Mutating a nanobody against a Caballeronia DUF4952 protein

The starting design is a 122-residue nanobody (VHH) that lies across several strands and neighboring loops of its target, a DUF4952 domain-containing protein from Caballeronia. All structures and binding outcomes here are computed predictions, not measurements.

Target sequence, possibly one domain of the protein: MCGDFLKAEGLQRADVKFVACKPGEFGGIDKLSAEYRVQGKDVTSVENWLVKLAHVRRLKRACCIWETSRGNFKGRDGSEYEVSMAAETTVSSRRDLPKVPFFHLTVTHYLRSP

Starting nanobody: QVQLQESGGGLVQAGGSLRLSCAASGNIFGAHRMGWYRQAPGKERELVAGIYSSGFIYYADSVKGRFTISRDNAKNTVYLQMNSLKPEDTAVYYCAVISWATLGSPDTVIYWGQGTQVTVSS

In silico complex, binder last:
């Protein structure tokens, strides 16, 4: 079921705010994507957590965006989740990332094994 | 292996409109973002508009209210409707797909289109 996957898995954090869940725009009905917002002031803490939870590579700048790699984690029932975090910004230094208003954190649940 | 074909560019007078299309062939199941970038002479390539797999849509400040990105899932096609065009919008416009490289890998791959020229005359 589409919803707050972090809450459902007991992984909810005060600094990761649920926005919505919908079928993924790519791959049709085969995946569900939950969107969260993370304020810039919290980004380093959330990044550290994602490294531990899902083994993401840390935020790196590529043309117009800062983005983690894809990470993966398993839910309590063996469900597979994919996670990443990104922001579109002119900020060019990691030190200034807290000035970004918010980052998009996406948790994707695949309905079929990939 | 994603291949991208842009269309819809051309010459238009200021205040006019163009609609760009980007048809993707291949498997886009792993795509996490699709979008439009542009590069004007002497400038770096910039993100104009993008759609994330979550459905989030991004627009550069310079195009908000004038450009609309959309997609047709049945045709694997992304569109950029560009209204109220200005000479400053003159650039080569590129479609891009950002996809995860392989199953289980954290790496991404960016597939670029060949680009389509948009020229806005005063």
């Amino acid at each position: 079921m589409c919803g707050d996957f972090l809450k459902a898995e007991g992984l909810q954090r005060a600094d990761v705010k649920f926005v919505a869940c919908k079928p993924g725009e790519f791959g049709g009905i085969d995946k569900l994507s939950a969107e969260y917002r993370v304020q810039g002031k919290d980004v380093t803490s959330v990044e550290n957590w994602l490294v531990k939870l899902a083994h993401v590579r840390r935020l790196k700048r590529a043309c117009c965006i800062w983005e983690t790699s894809r990470g993966n984690f398993k839910g309590r029932d063996g469900s597979e989740y994919e996670v990443s975090m990104a922001a579109e910004t002119t900020v060019s230094s990691r030190r200034d990332l807290p000035k970004v208003p918010f980052f998009h954190l996406t948790v994707t649940h695949y309905l079929r094994s990939p | 292996q994603v291949q991208l074909q842009e269309s819809g560019g051309g010459l238009v007078q200021a205040g006019g409109s163009l609609r760009l299309s980007c048809a993707a062939s291949g498997n886009i199941f792993g795509a996490h973002r699709m979008g439009w970038y542009r590069q004007a002479p002497g400038k770096e390539r910039e993100l104009v508009a993008g759609i994330y797999s979550s459905g989030f849509i991004y627009y550069a400040d310079s195009v908000k209210g004038r450009f609309t990105i959309s997609r047709d899932n049945a045709k694997n096609t992304v569109y950029l409707q560009m209204n109220s065009l200005k000479p400053e919008d003159t650039a080569v416009y590129y479609c891009a797909v950002i996809s995860w490289a392989t199953l289980g890998s954290p790496d991404t791959v960016i597939y670029w289109g060949q680009g389509t020229q948009v020229t806005v005359s005063s």

Numbering runs sequentially along each chain and follows no antibody scheme. The target's Phe26 is surrounded by the binder's Ala31, Met34, Ile51, Ser53 and Arg71, and the last two also hydrogen-bond to the backbone of target Glu25. In CDR1, Phe29 rests on target Gly27, while His32 and Arg33 engage target Glu67. In CDR2, Tyr52 and Tyr58 meet target Glu88, and Phe56 lies against target Glu35 and His104. In CDR3, Trp100 covers target Ser69, Arg70, Glu82 and Ser84, and Asp107 pairs with target Arg57. Framework residues Tyr37 and Leu47 touch target Cys63 and Cys64, respectively.

Each candidate is made from, and compared with, the current lead, meaning the best design so far.

1. With F56R introduced in CDR2, predicted affinity falls sharply. The binder's Phe56 lies against target Glu35 and His104, and arginine replaces that ring with a flexible, charged chain. The candidate cannot be placed reliably on the target, so there are no new contacts to explain the loss. The starting design remains the current lead.

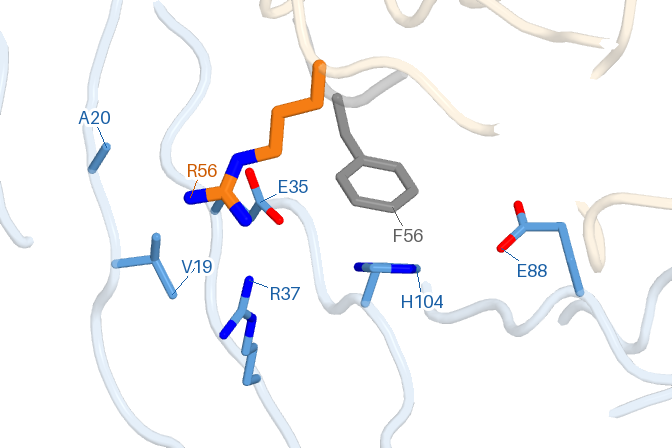
F56R is overlaid on the earlier pose near target Glu35, Glu88 and His104, with the old side chain gray, the new one orange and target residues blue. Here and below, any dashes link polar atoms that lie close in one sampled model; only those that persist from model to model count as bonds in the text.

2. Of the current lead and the A31G candidate, the better predicted binder is the lead, by far. Ala31 in CDR1 touches target Phe26. Glycine removes the methyl group and loosens the backbone, either of which could weaken that contact, though the candidate's position is too uncertain to tell.

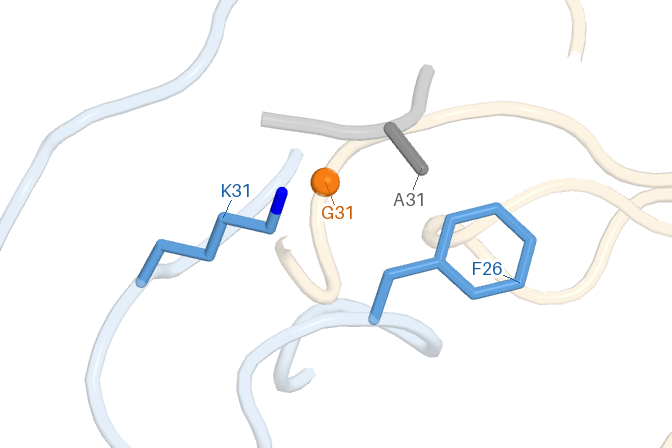
A31G is superimposed on the earlier pose beside target Phe26 and Lys31.

3. The computed effect of G104Q on binding is strongly negative. Gly104 in CDR3 only grazes target Arg70, and the glutamine version finds no dependable binding position. The loop may need glycine's small size or backbone freedom, but the contacts do not settle this.

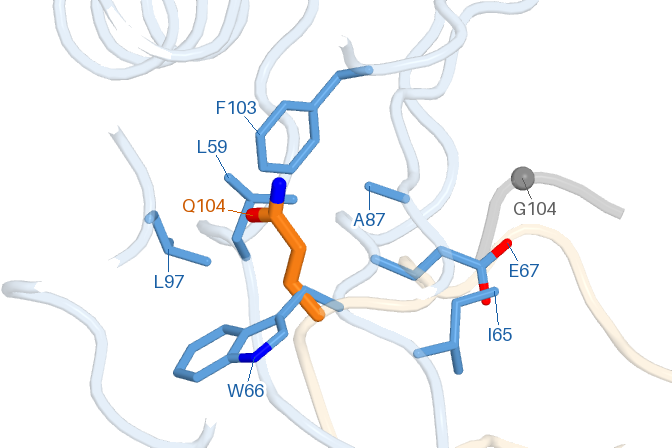
G104Q is laid onto the earlier pose among target Leu59, Ile65, Trp66 and Glu67.

4. When S54F is introduced into the current lead, modeled binding declines steeply. Ser54 in CDR2 sits lightly against target Lys22, Ser33, Glu35 and Thr106. No trustworthy complex emerges with phenylalanine, whose ring is plausibly too bulky and hydrophobic for this polar patch.

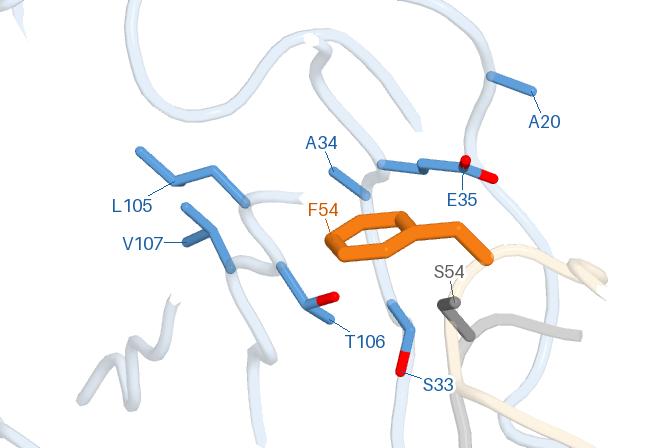
S54F is overlaid on the earlier pose near target Ser33, Glu35 and Thr106.

5. With F29R introduced in CDR1, predicted affinity rises sharply. The binder's Phe29 rests on target Gly27 and makes a backbone hydrogen bond to target Lys31. Arginine keeps the Gly27 contact, gives up the hydrogen bond and forms a salt bridge with target Asp30. That charge pair, unavailable to phenylalanine, is the likely source of the gain. This candidate becomes the current lead.

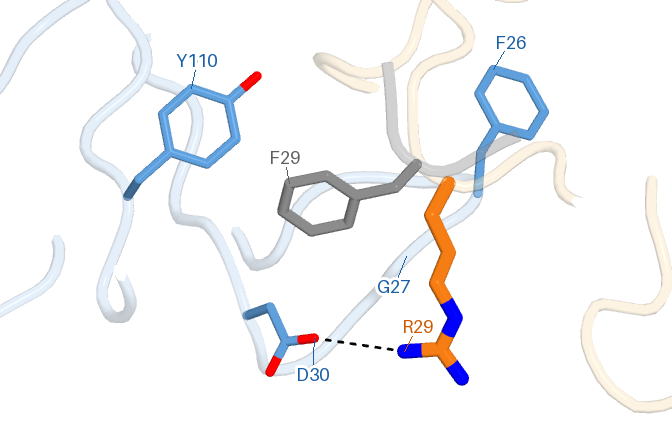
F29R is shown with target Phe26, Gly27, Asp30 and Tyr110.

6. Between the current lead and the S105W candidate, the lead is expected to bind much better. Ser105 in CDR3 makes a backbone hydrogen bond to target Arg70. Tryptophan loses it and instead leans on target Val56, Arg57 and Ser69. Accommodating the large ring may shift the loop, at a cost that the new packing does not repay.

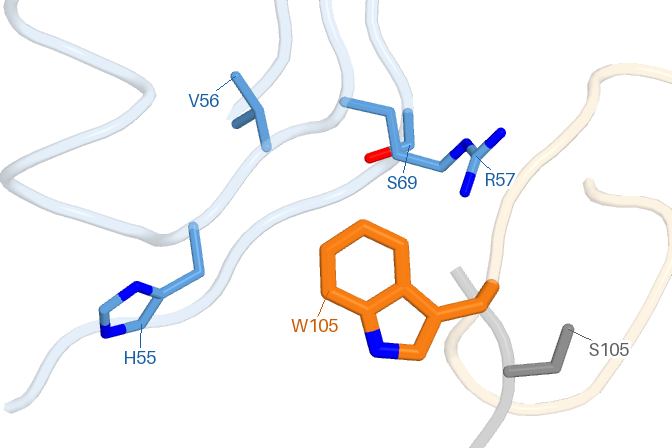
S105W appears beside target His55, Val56, Arg57 and Ser69.

7. The predicted effect of R29Y on binding is strongly negative. Tyrosine at this CDR1 position still touches target Gly27, but the salt bridge to target Asp30 is gone. In CDR2, Tyr52 also loses contact with target His104, and Ser54 loses a hydrogen bond to target Glu35. Both aromatic residues tried here trail arginine, which suggests that charge matters more than a ring.

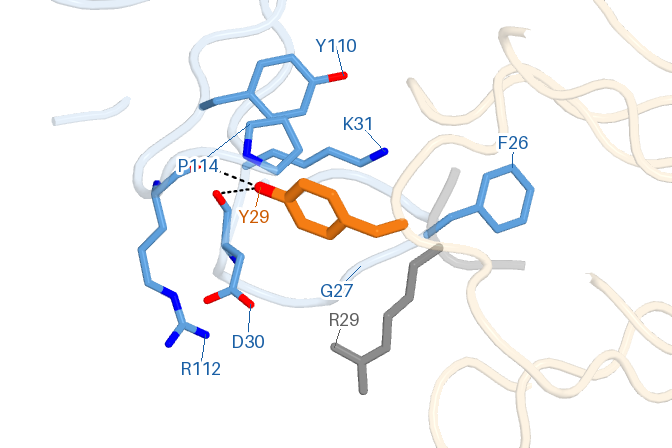
R29Y is shown near target Gly27, Asp30, Lys31 and Tyr110.

8. When F56R is introduced into the current lead, which now carries F29R, modeled binding improves. The binder's Phe56 touches target Glu35, Phe102 and His104. Arginine keeps Glu35 and His104 and adds a salt bridge to target Glu88, a good chemical match for this acidic area. That apparently outweighs the loss of Phe102 and of contacts elsewhere: binder Ile51 with target Phe26, binder Tyr52 with target His104, and a backbone hydrogen bond between binder Pro106 and target Arg70. The same mutation fares badly in candidate 1, so its value depends on F29R, which perhaps steadies the overall fit. F29R+F56R becomes the current lead.

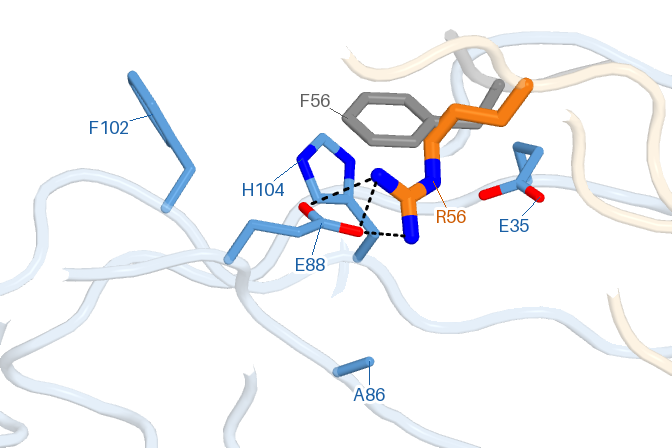
F56R is shown with target Glu35, Glu88, Phe102 and His104.

9. With D107G introduced in CDR3, computed affinity drops a long way. The binder's Asp107 forms a salt bridge with target Arg57, whereas glycine merely brushes target Ser69. The bridge between binder Arg33 and target Glu67 disappears as well. Losing both charge pairs probably accounts for the drop.

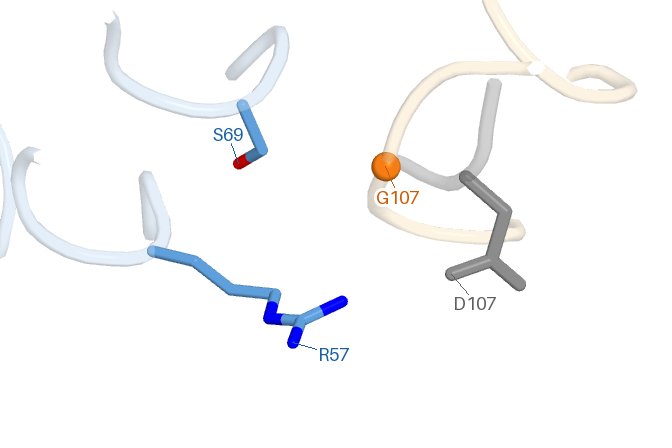
D107G appears next to target Arg57 and Ser69.

10. Of the current lead and the G55R candidate, the lead is by far the better predicted binder. Gly55 in CDR2 makes only glancing contact with target Lys22 and Glu25. Arginine could in principle pair with that glutamate, but the candidate settles into no reliable position. A nearby opposite charge is evidently not enough.

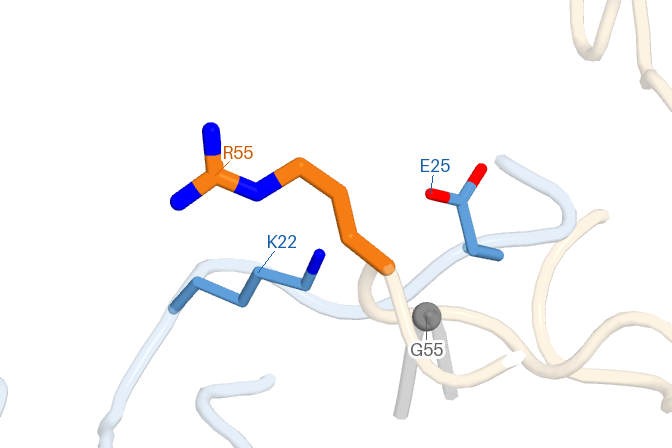
G55R is laid onto the earlier pose beside target Lys22 and Glu25.

11. The modeled effect of Y58N on binding is strongly negative. Tyr58 in CDR2 lies against target Glu88, which the shorter asparagine hardly reaches. The binder's Tyr37, Leu47 and Ser54 also lose their packing against target Cys63, Cys64 and Glu35, respectively. The ring seems to help seat this whole side of the nanobody.

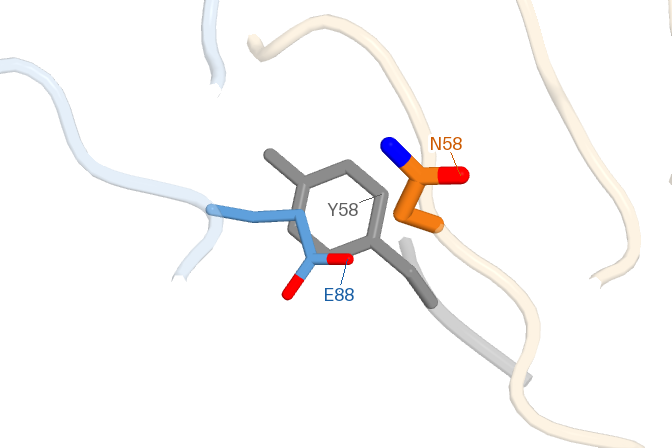
Y58N is shown beside target Glu88.

12. When Y52N is introduced into the current lead, predicted binding declines sharply. Tyr52 in CDR2 both presses against target Glu88 and hydrogen-bonds to it, while asparagine only skims target Glu25 and Phe26. Binder Arg56 also comes away from target Glu35. New contacts from the binder's Arg29, His32 and Ser54 to target Lys31, Glu67 and Lys22, respectively, do not compensate. Asparagine can form hydrogen bonds, but probably lacks the reach needed here.

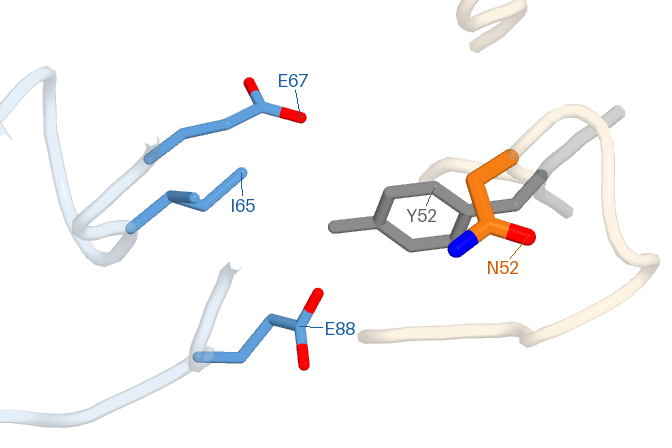
Y52N is shown with target Ile65, Glu67 and Glu88.

13. With A31S introduced in CDR1, expected affinity falls steeply. Serine adds a hydroxyl where the binder's alanine meets target Phe26, and no convincing complex results. Together with A31G, this suggests that the site prefers a small nonpolar side chain, since removing the methyl and making it polar both do harm.

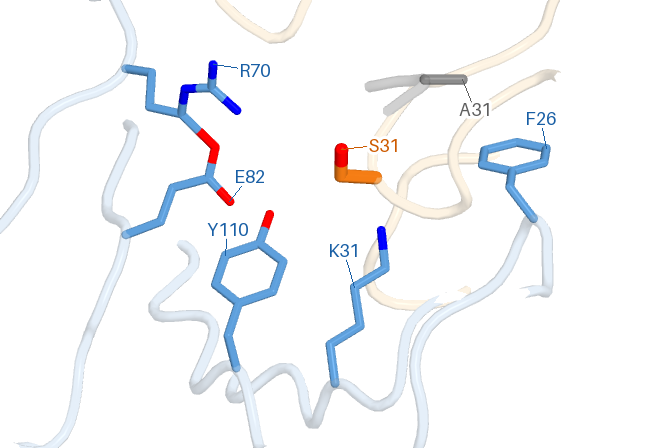
A31S is superimposed on the earlier pose near target Phe26, Lys31 and Tyr110.

14. Between the current lead and the G55K candidate, the predictions heavily favor the lead. Lysine puts another long, positive side chain where the binder's glycine grazes target Lys22 and Glu25. As with arginine, the binding position is unresolved, so changing the type of positive group offers no rescue.

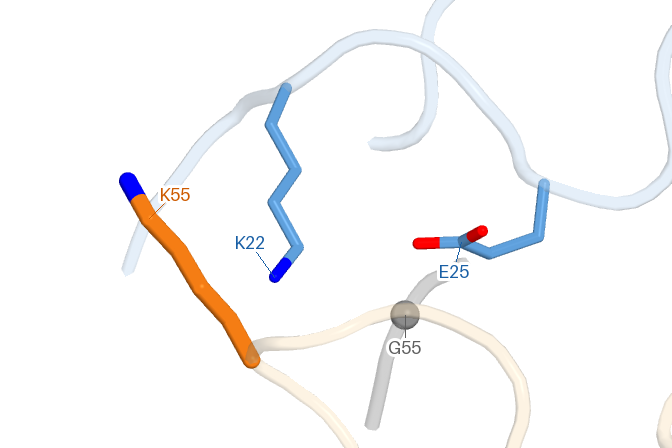
G55K is overlaid on the earlier pose next to target Lys22 and Glu25.

15. The computed effect of G55L on binding is strongly negative. Leucine is uncharged, yet it too yields no dependable placement, so repulsion from target Lys22 cannot explain all three results at binder position 55. More likely, this part of CDR2 needs the compactness or backbone angles of glycine.

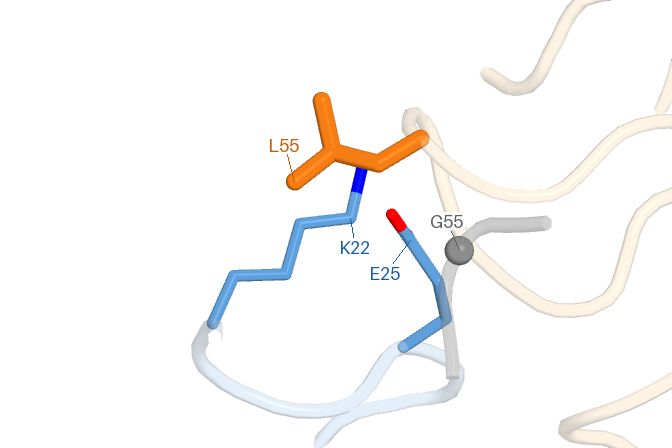
G55L is laid onto the earlier pose near target Lys22 and Glu25.

16. When R33K is introduced into the current lead, modeled binding declines. Lysine preserves this CDR1 position's salt bridge to target Glu67 but loses arginine's packing against target Ile65. Elsewhere, binder His32 and Ile51 gain packing against target Glu67 and Glu25, respectively, while binder Arg56 leaves target Glu35. Arginine's broad, flat end group appears to supply a fit that charge alone does not.

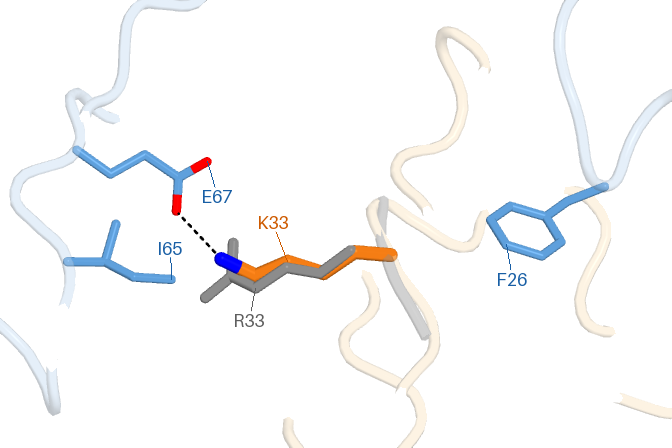
R33K appears with target Phe26, Ile65 and Glu67.

17. With G30D introduced in CDR1, predicted affinity falls sharply. The binder's Gly30 has no consistent target contact, and the aspartate version cannot be positioned with confidence, so contacts do not explain the result. A change in loop shape or an unwelcome negative charge is possible.

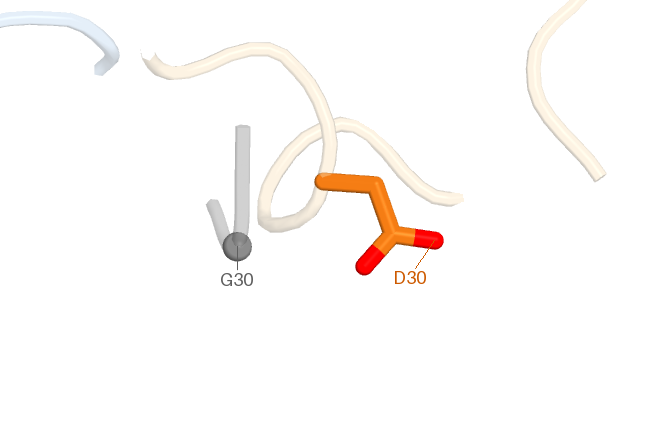
G30D is overlaid on the earlier pose, with no target residue close enough to draw.

18. Of the current lead and the Y58F candidate, neither is clearly the better predicted binder. Phenylalanine lies against target Glu88 as tyrosine does, although binder Arg56 loses its contact with target Glu35. Set beside Y58N, this suggests that the ring matters at this CDR2 position and the hydroxyl is dispensable. The current lead keeps Tyr58.

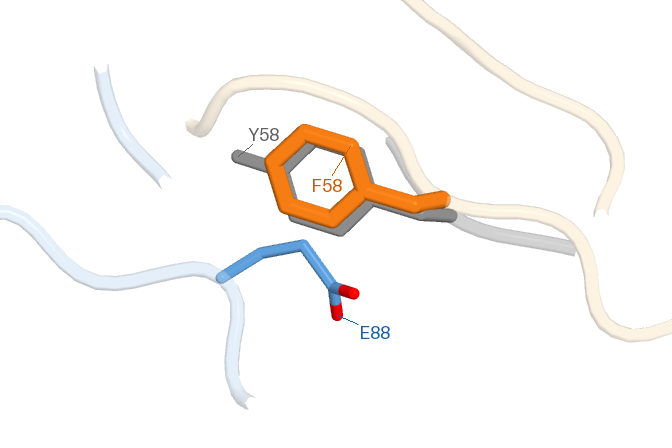
Y58F is shown next to target Glu88.

The best design overall is F29R+F56R. It is predicted to bind far better than the starting nanobody, and confidence in its modeled interface is moderate.

Final nanobody: QVQLQESGGGLVQAGGSLRLSCAASGNIRGAHRMGWYRQAPGKERELVAGIYSSGRIYYADSVKGRFTISRDNAKNTVYLQMNSLKPEDTAVYYCAVISWATLGSPDTVIYWGQGTQVTVSS

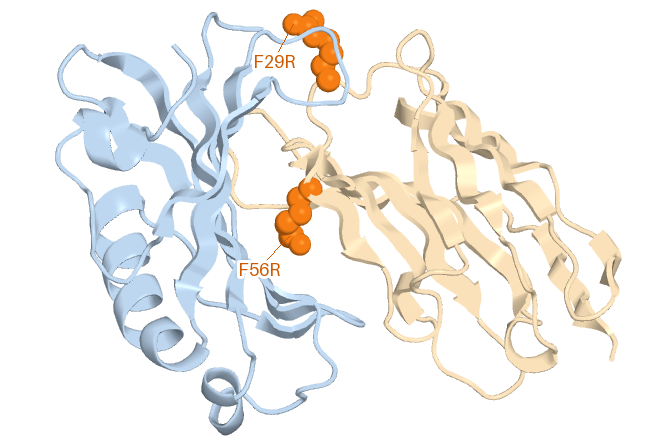
The whole final complex shows the target in pale blue and the binder in pale orange, with the F29R and F56R side chains as orange spheres.

For this target, the predictions favor a binder that meets its acidic residues with well-placed arginines. Binder Arg33 pairs with target Glu67 while covering Ile65, and lysine is a poorer substitute. Binder Arg56 pairs with target Glu88, but helps only in the background that carries Arg29. Arginine is strongly preferred over aromatic residues at binder position 29, although its salt bridge to target Asp30 is not among the final model's contacts, so that explanation remains tentative. In CDR3 the charges are reversed, and the predictions favor keeping Asp107 opposite target Arg57.

Around target Glu88, they favor tyrosine at binder position 52 and an aromatic ring, tyrosine or phenylalanine, at 58. Against target Phe26, they favor alanine at binder position 31. The binder's Met34, Ser53 and Arg71 also surround Phe26 in the final model, and its Trp100 covers target Ser69 and Arg70, but these positions are untested.

The predictions argue against bulky aromatics in place of binder Ser54 or Ser105, and against shortening Tyr52 or Tyr58 to asparagine. They also favor leaving binder Gly30, Gly55 and Gly104 alone: these glycines make little or no contact with the target, yet every replacement tried carries a large predicted cost.